The starting design is an 89-residue helical minibinder that sits against an SDR family NAD(P)-dependent oxidoreductase from Listeria booriae, mainly through its first, fourth and fifth helices.

Starting binder: SSRERDIKQAAAIMMAQVAFQGLTEEQREKLKEIAKNYLKTGKLEKSDLDVVGVDDDAKEILYDFVNFTVKNGVMPDEEMIDKFIDALN

Target: MKVALLTGVTGDLGEYIYQALVRDNYKVYSISRKNSDVIENGIVSDLSNSADIQKLEERISQIEKIDLVINCASVFKFKTIDDIRIEDFTESHLVNTIAPFVIIRGALNGLSRSDNPLVINISSDMAINANQTSMAYGTSKCALNYLTGNLAKILIDKGIRVNTISPASIDGNKINELFSGSDITNADGGRVKRSEIYNGISFLIQNKSTIGENLTISGGNLL

Structure prediction before any mutation:
Amino acid sequence: MKVALLTGVTGDLGEYIYQALVRDNYKVYSISRKNSDVIENGIVSDLSNSADIQKLEERISQIEKIDLVINCASVFKFKTIDDIRIEDFTESHLVNTIAPFVIIRGALNGLSRSDNPLVINISSDMAINANQTSMAYGTSKCALNYLTGNLAKILIDKGIRVNTISPASIDGNKINELFSGSDITNADGGRVKRSEIYNGISFLIQNKSTIGENLTISGGNLL
Amino acid sequence: SSRERDIKQAAAIMMAQVAFQGLTEEQREKLKEIAKNYLKTGKLEKSDLDVVGVDDDAKEILYDFVNFTVKNGVMPDEEMIDKFIDALN
Repeated sequence: MKVALLTGVTGDLGEYIYQALVRDNYKVYSISRKNSDVIENGIVSDLSNSADIQKLEERISQIEKIDLVINCASVFKFKTIDDIRIEDFTESHLVNTIAPFVIIRGALNGLSRSDNPLVINISSDMAINANQTSMAYGTSKCALNYLTGNLAKILIDKGIRVNTISPASIDGNKINELFSGSDITNADGGRVKRSEIYNGISFLIQNKSTIGENLTISGGNLL
Repeated sequence: SSRERDIKQAAAIMMAQVAFQGLTEEQREKLKEIAKNYLKTGKLEKSDLDVVGVDDDAKEILYDFVNFTVKNGVMPDEEMIDKFIDALN
């Protein structure tokens, strides 16, 4: 049975990925910061707390084999220049950049025992396409992209592939439906489906020559 | 501009996906009243969120959500405050 490690399972995208992996016969170790009792095999960790992340690293190191790591957890700190605080940056970078690194490092022994080990970091098109509200979020995802490149170069010698998926606004929650009659769409006039993100994950699983790449699934927002 | 409005609305949607997790209907009603009072008076303090009855981490998230959405015109009137906060029930 294939083994996956997944963060962000309580978010809309993370929950979708969890269910899709279970359907694809993965045993999923799920990491969430709160209210993880809904998900079986859950590991509770606060990724905004450095001591918790250190304990999480040790817990992950005890997993014998890991075939897939998906870092999907994020904090979304959106503020204008007048309202943004230093803490918004530090929390965003700790959760969105540093925690993925620590999780991957904890998973190295488990990944080394897989026949086809893969790490996927879920980033954002806001890492590439800056805007007025995304200084903390966007910079943390930009740093994640750079770190992914570092790890891809280091871990290729161990046979471990490291890639990024960068989505735009994703459809499929109730609040998006409130604005469905508005102009909140990607450049193609739509929103990215969660199934399209999972199709990207499946592509990366199957395509062993795709290494150190950033797969953008943005509905044309990066043109 | 309409692009700037779209960016602010998208940010608000992303914030809401986390902010409203685990809130009861009664807690959402309190949040509506806080947002409406902020809209009327132009004043919002973190302590105003105390009546919602959430932990300090959740209180900060709710404060940031209300401040951003009212200040930036995502919830420009009482009708939109009701609609936005109810959309997550």

On helix 1, binder A11, M14, M15 and V18 cover target F76 and F78, while binder Q9 and I13 meet a second hydrophobic patch at target I175, F179 and I184. Helix 5 rests on target I175, L178 and F179. Helix 4 supplies salt bridges, from binder D64 to target K77 and K79 and from binder K71 to target D83.

All structures here are modelled, and every verdict on binding is calculated from them, not measured. Each trial changes the incumbent, the best design so far.

Trial 1: What do D6K and L88I do to the starting design?

Prediction: The pair is predicted to be harmless, but brings no gain and is not kept. Binder K6 removes a like-charge pairing with target D183, yet touches it without forming a salt bridge. Binder I88 meets target I175 just as the leucine does.

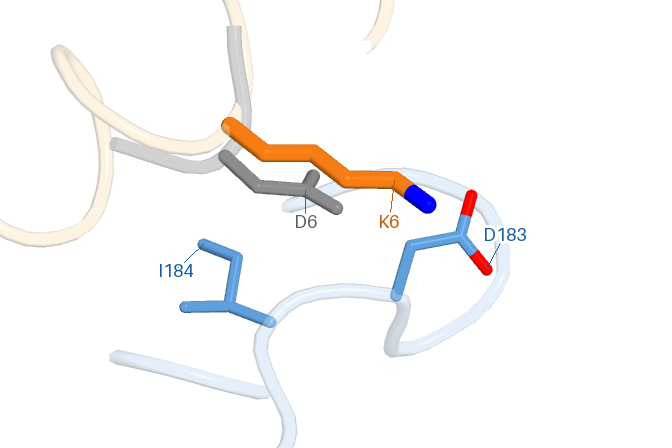
D6K beside target D183 and I184, with the old side chain gray, the new one orange and the target's residues blue. Each close-up shows one of several predicted models, with close polar atoms joined by dashes; a bond that most other predictions lack is treated as absent in the text.

Trial 2: How does the binder fare with A10G and A16F?

Prediction: Predicted binding is far weaker, and both changes are dropped. Binder A10 only grazes target I184, and binder A16 has no consistent partner. The variant cannot be placed reliably on the target. Glycine may loosen helix 1, or phenylalanine may crowd its surroundings, but the two effects cannot be separated.

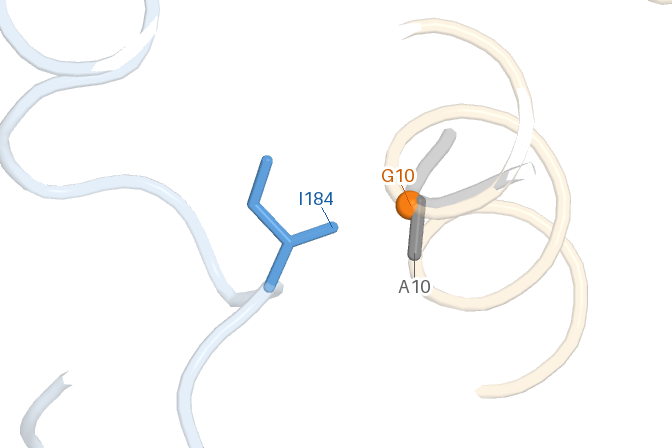
A10G next to target I184.

Trial 3: What about A10I alone?

Prediction: The change is predicted to improve binding, and this design becomes the incumbent. Binder I10 settles against target I184, which alanine scarcely reaches, so the larger hydrophobic side chain probably fills a gap. Elsewhere, binder Q21 gains a hydrogen bond to target T10.

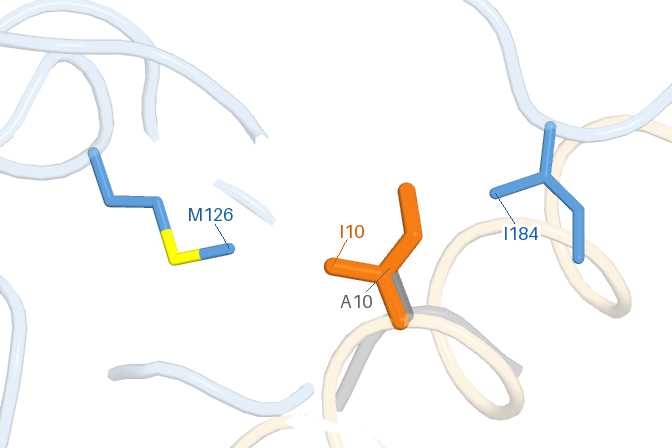
A10I with target M126 and I184.

Trial 4: What comes of combining A11Q, D57S and M80F?

Prediction: The calculation favors the combination, and all three changes carry forward. Binder Q11 keeps alanine's contact with target F78 and adds hydrogen bonds to target N131 and T133, an amide suiting this polar rim. On helix 5, binder F80 lies against target L178 and F179, which methionine only brushes. Binder S57 trades a salt bridge with target R33 for a hydrogen bond and removes a negative charge near target D46. Hydrogen bonds also appear from binder K8 to target Q132 and from binder N67 to target D83. No single change can claim the gain.

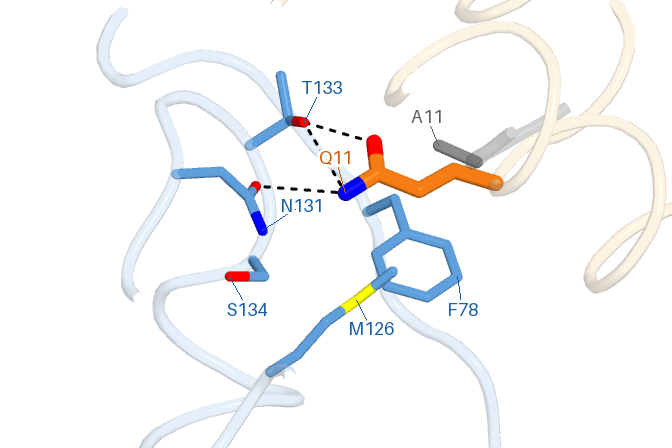
A11Q among target F78, M126, N131, T133 and S134.

Trial 5: What follows from S57D together with L88F?

Prediction: Predicted binding is stronger, making this the incumbent. The restored binder D57 regains its salt bridge with target R33, although it again lies near target D46. Binder residue 88 shifts from target I175 to L178, which binder A87 also meets, while binder M14 loses target Y137 and binder F84 loses target I175. Serine and aspartate have now each entered position 57 in a favored combination, so the preference there is unsettled.

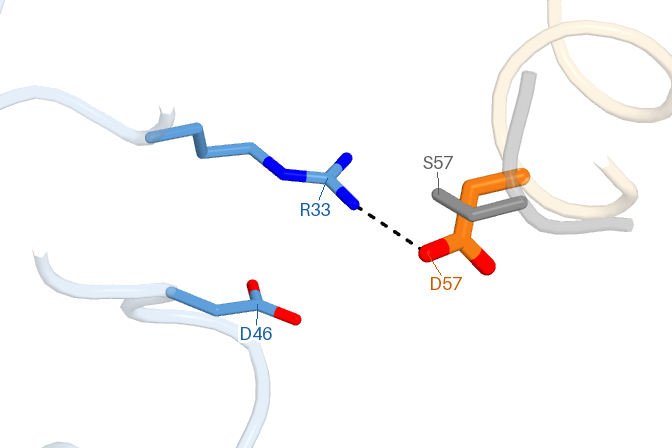
S57D near target R33 and D46.

Trial 6: How does Q9R do by itself?

Prediction: It is predicted to impair binding severely and is not kept. Binder Q9 lies against target F179 and I184, whereas the arginine variant has no dependable placement. A longer, charged side chain may be hard to accommodate there with the incumbent's other residues as they are.

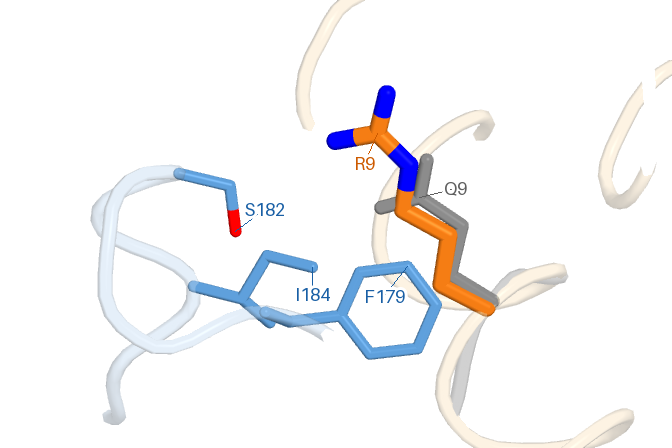
Q9R, laid onto the earlier design's pose, with target F179, S182 and I184.

Trial 7: And Q9R accompanied by E33A and L49I?

Prediction: This set is strongly disfavored by the calculation, so the incumbent stands. Binder E33 and L49, on helices 2 and 3, make no lasting contact with the target, and again no trustworthy complex emerges. Q9R could account for the result, which says little about its companions.

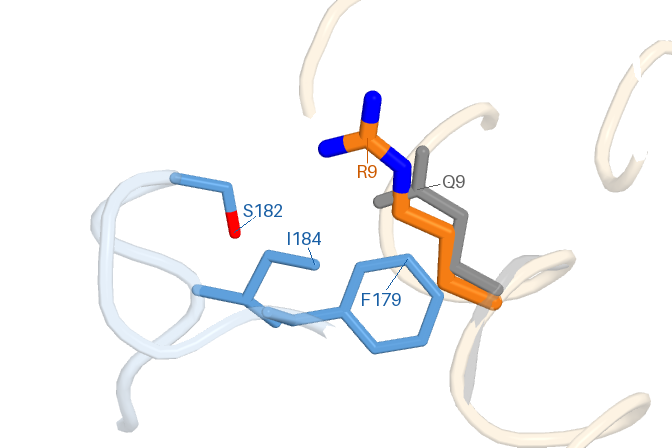
Q9R near target F179, S182 and I184, with the variant overlaid on the earlier pose.

Trial 8: What is the effect of I13V?

Prediction: Predicted binding is essentially unchanged, and the incumbent keeps isoleucine. One carbon shorter, binder V13 holds on to target I175 but no longer reaches F179, and binder I10 loses a contact with target S169. This helix 1 position appears to tolerate a small trim.

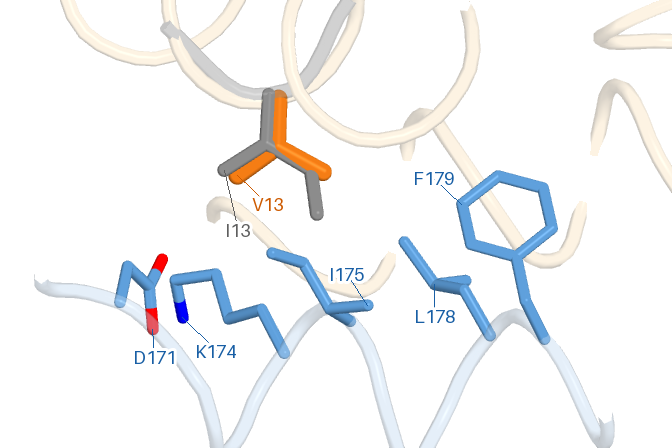
I13V with target D171, K174, I175, L178 and F179.

Trial 9: Where do Q9R, I61K and N89Q lead?

Prediction: Together they are predicted to be very harmful, and none is retained. Neither binder I61, on helix 4, nor the terminal N89 engages the target consistently. The variant's position is too uncertain to read contacts from, and with Q9R present, any cost of the other two is hidden.

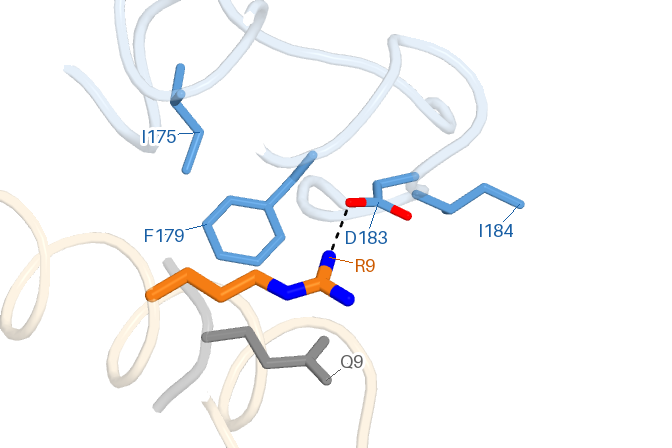
Q9R with target I175, F179, D183 and I184.

Trial 10: What happens with R3H, D6L and M14F, all on helix 1?

Prediction: Predicted binding is much weaker, and the set is discarded. In the incumbent, binder R3 skims target N129, binder D6 touches target I184, and binder M14 nestles against target F76 and F78. A rigid ring may fit those aromatics less well than flexible methionine, but with three changes and no reliable model of the complex, that is conjecture.

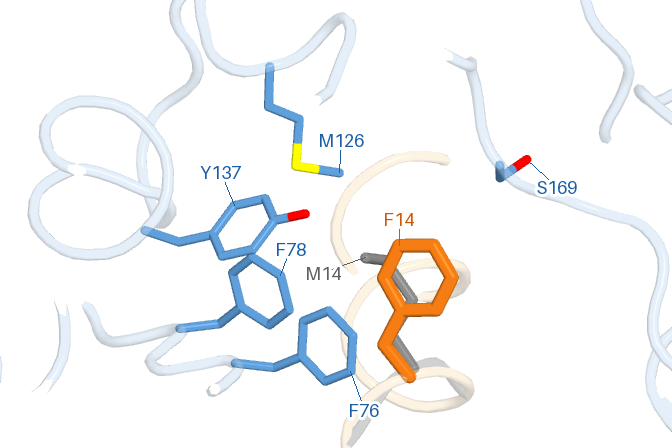
M14F, laid onto the earlier design's pose, among target F76, F78, M126, Y137 and S169.

Trial 11: How does the pair I61K and M75L fare?

Prediction: The calculation heavily disfavors it, leaving the incumbent in place. Neither binder position has a steady target partner before or after, so direct contacts do not explain the result. Elsewhere, binder K8 loses its packing against target T133, as does binder D64 against target K79. Lysine in place of a hydrophobic residue might disturb helix 4, though the loop change at 75 could also matter.

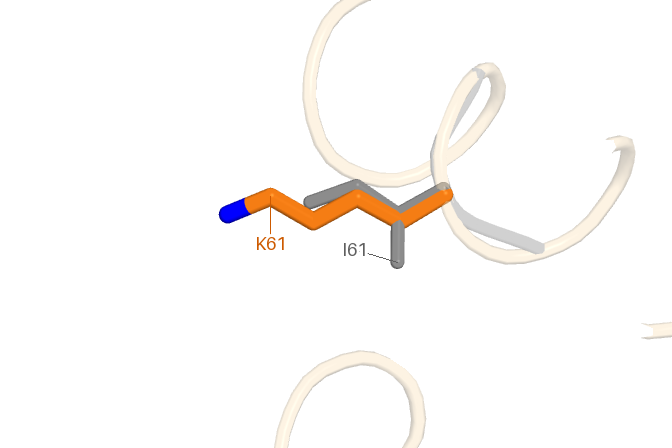
I61K, with the old binder laid onto the new pose and no target residue close enough to draw.

Trial 12: What do E4Y, Q11N and F80I bring?

Prediction: They are predicted to impair binding greatly and are left behind. Binder E4 touches target N131 and Q132 and hydrogen-bonds to the latter's backbone, all of which tyrosine gives up. The shorter binder N11 retains target F78 and T133 but loses M126 and the bond to N131. Binder I80 falls short of target F179. Binder D6 and K8 shed contacts too, so the cost may be spread over several sites.

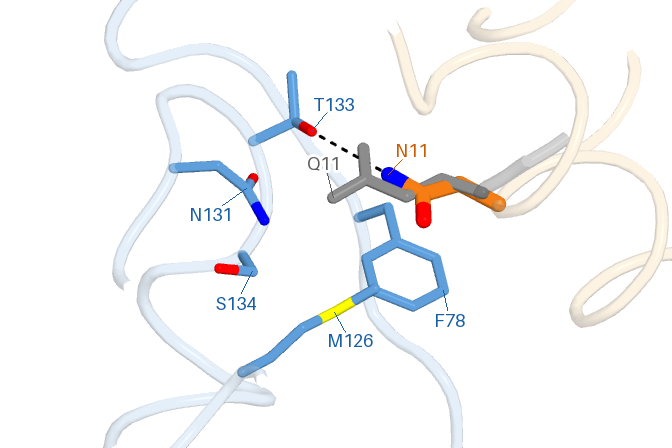
Q11N among target F78, M126, N131, T133 and S134.

Trial 13: What if the changes are E4L, I13A and F84I?

Prediction: Far weaker binding is predicted, and the incumbent stays. Binder L4 still touches target Q132 but loses N131 and the backbone hydrogen bond. Binder A13 exchanges target I175 for N176, and binder I84 exchanges target L178 for I175. New contacts form around target K174 and I175, but the hydrogen bonds from binder K8 to target Q132 and binder N67 to target D83 disappear. Lost polar bonds and smaller hydrophobic side chains may both contribute.

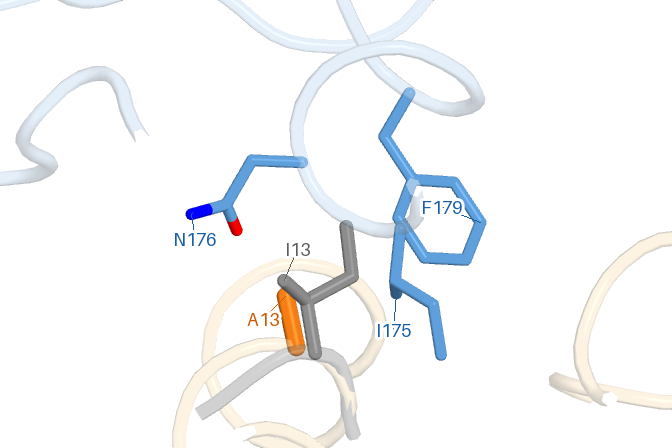
I13A beside target I175, N176 and F179.

Trial 14: How do Q21H, D57A and F84I turn out?

Prediction: The trio is predicted to be highly harmful and is not adopted. In the incumbent, binder loop residue Q21 hydrogen-bonds to the backbone of target T10, binder D57 pairs with target R33, and binder F84 covers target L178 and F179. Alanine cannot keep that salt bridge, but the variant finds no convincing position, so the cause remains open.

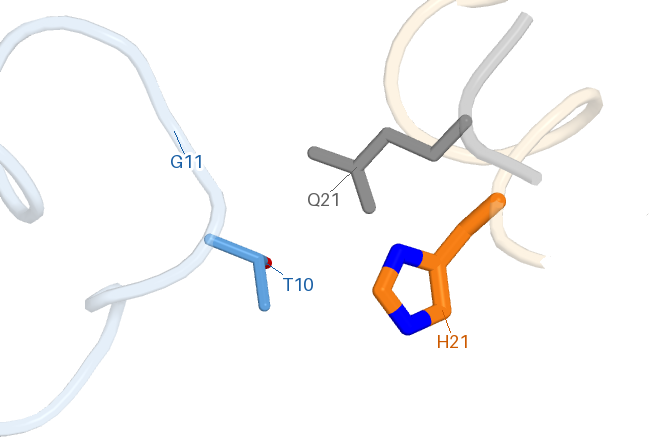
Q21H near target T10 and G11.

Trial 15: What results from Q9R, I13V and N72L together?

Prediction: The combination is predicted to be helpful and becomes the incumbent. Binder R9 now lies along target F179 and I184, while binder V13 meets target K174 and I175 and leaves F179. On helix 4, binder L72 rests on target T80, which asparagine hardly reaches. Binder K8, I10 and F84 lose contacts with target T133, S169 and F179, respectively. Since Q9R alone is strongly disfavored and I13V alone is neutral, context evidently matters. Valine may make room for arginine, or leucine may steady the complex, but no variant distinguishes these ideas.

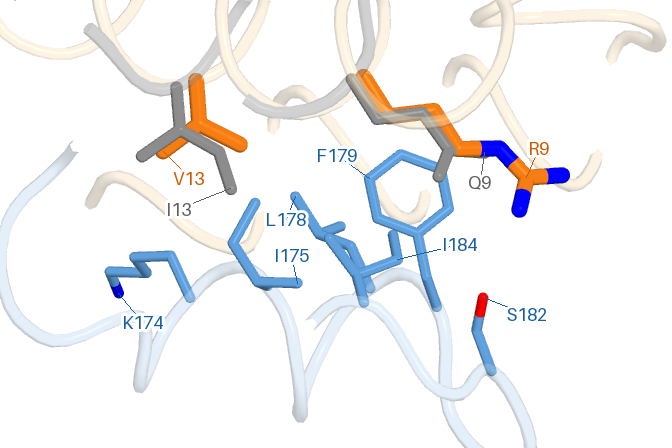
I13V and Q9R with target K174, I175, L178, F179, S182 and I184.

The design from trial 15 is the best overall, with a confidently modelled interface and far stronger predicted binding than the start. It carries Q9R, A10I, A11Q, I13V, N72L, M80F and L88F.

Final binder: SSRERDIKRIQAVMMAQVAFQGLTEEQREKLKEIAKNYLKTGKLEKSDLDVVGVDDDAKEILYDFVNFTVKLGVMPDEEFIDKFIDAFN

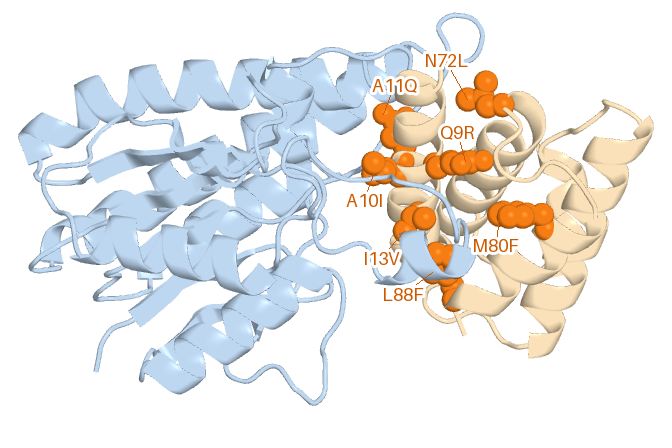
The whole final complex, with the target pale blue, the binder pale orange and side chains that differ from the start as orange spheres.

What does this target want from a binder?

The predictions favor hydrophobic cover for two patches. Binder M14, M15, V18 and F68 cover target F76 and F78. The patch spanning target I175, L178, F179 and I184 takes isoleucine at binder position 10, the only gain traced to a single change, along with isoleucine or valine at 13 and phenylalanines at 80, 84 and 88.

Around these patches, the favored designs offer polar partners. Binder E4, K8 and Q11 hydrogen-bond to the target's N131 to T133 loop. On helix 4, acidic binder residues 57, 60 and 64 pair with target R33, R85, K77 and K79, while binder N67 and K71 engage target D83.

The predictions argue against arginine at binder position 9 unless V13 and L72 come with it, the only setting tried in which it is favored. They also disfavor combinations that put glycine at 10, a ring at 14 or lysine at 61, replace E4 with a hydrophobic residue, shorten Q11, cut 13 to alanine, or remove the rings at 80 or 84, although none of those changes is tested alone.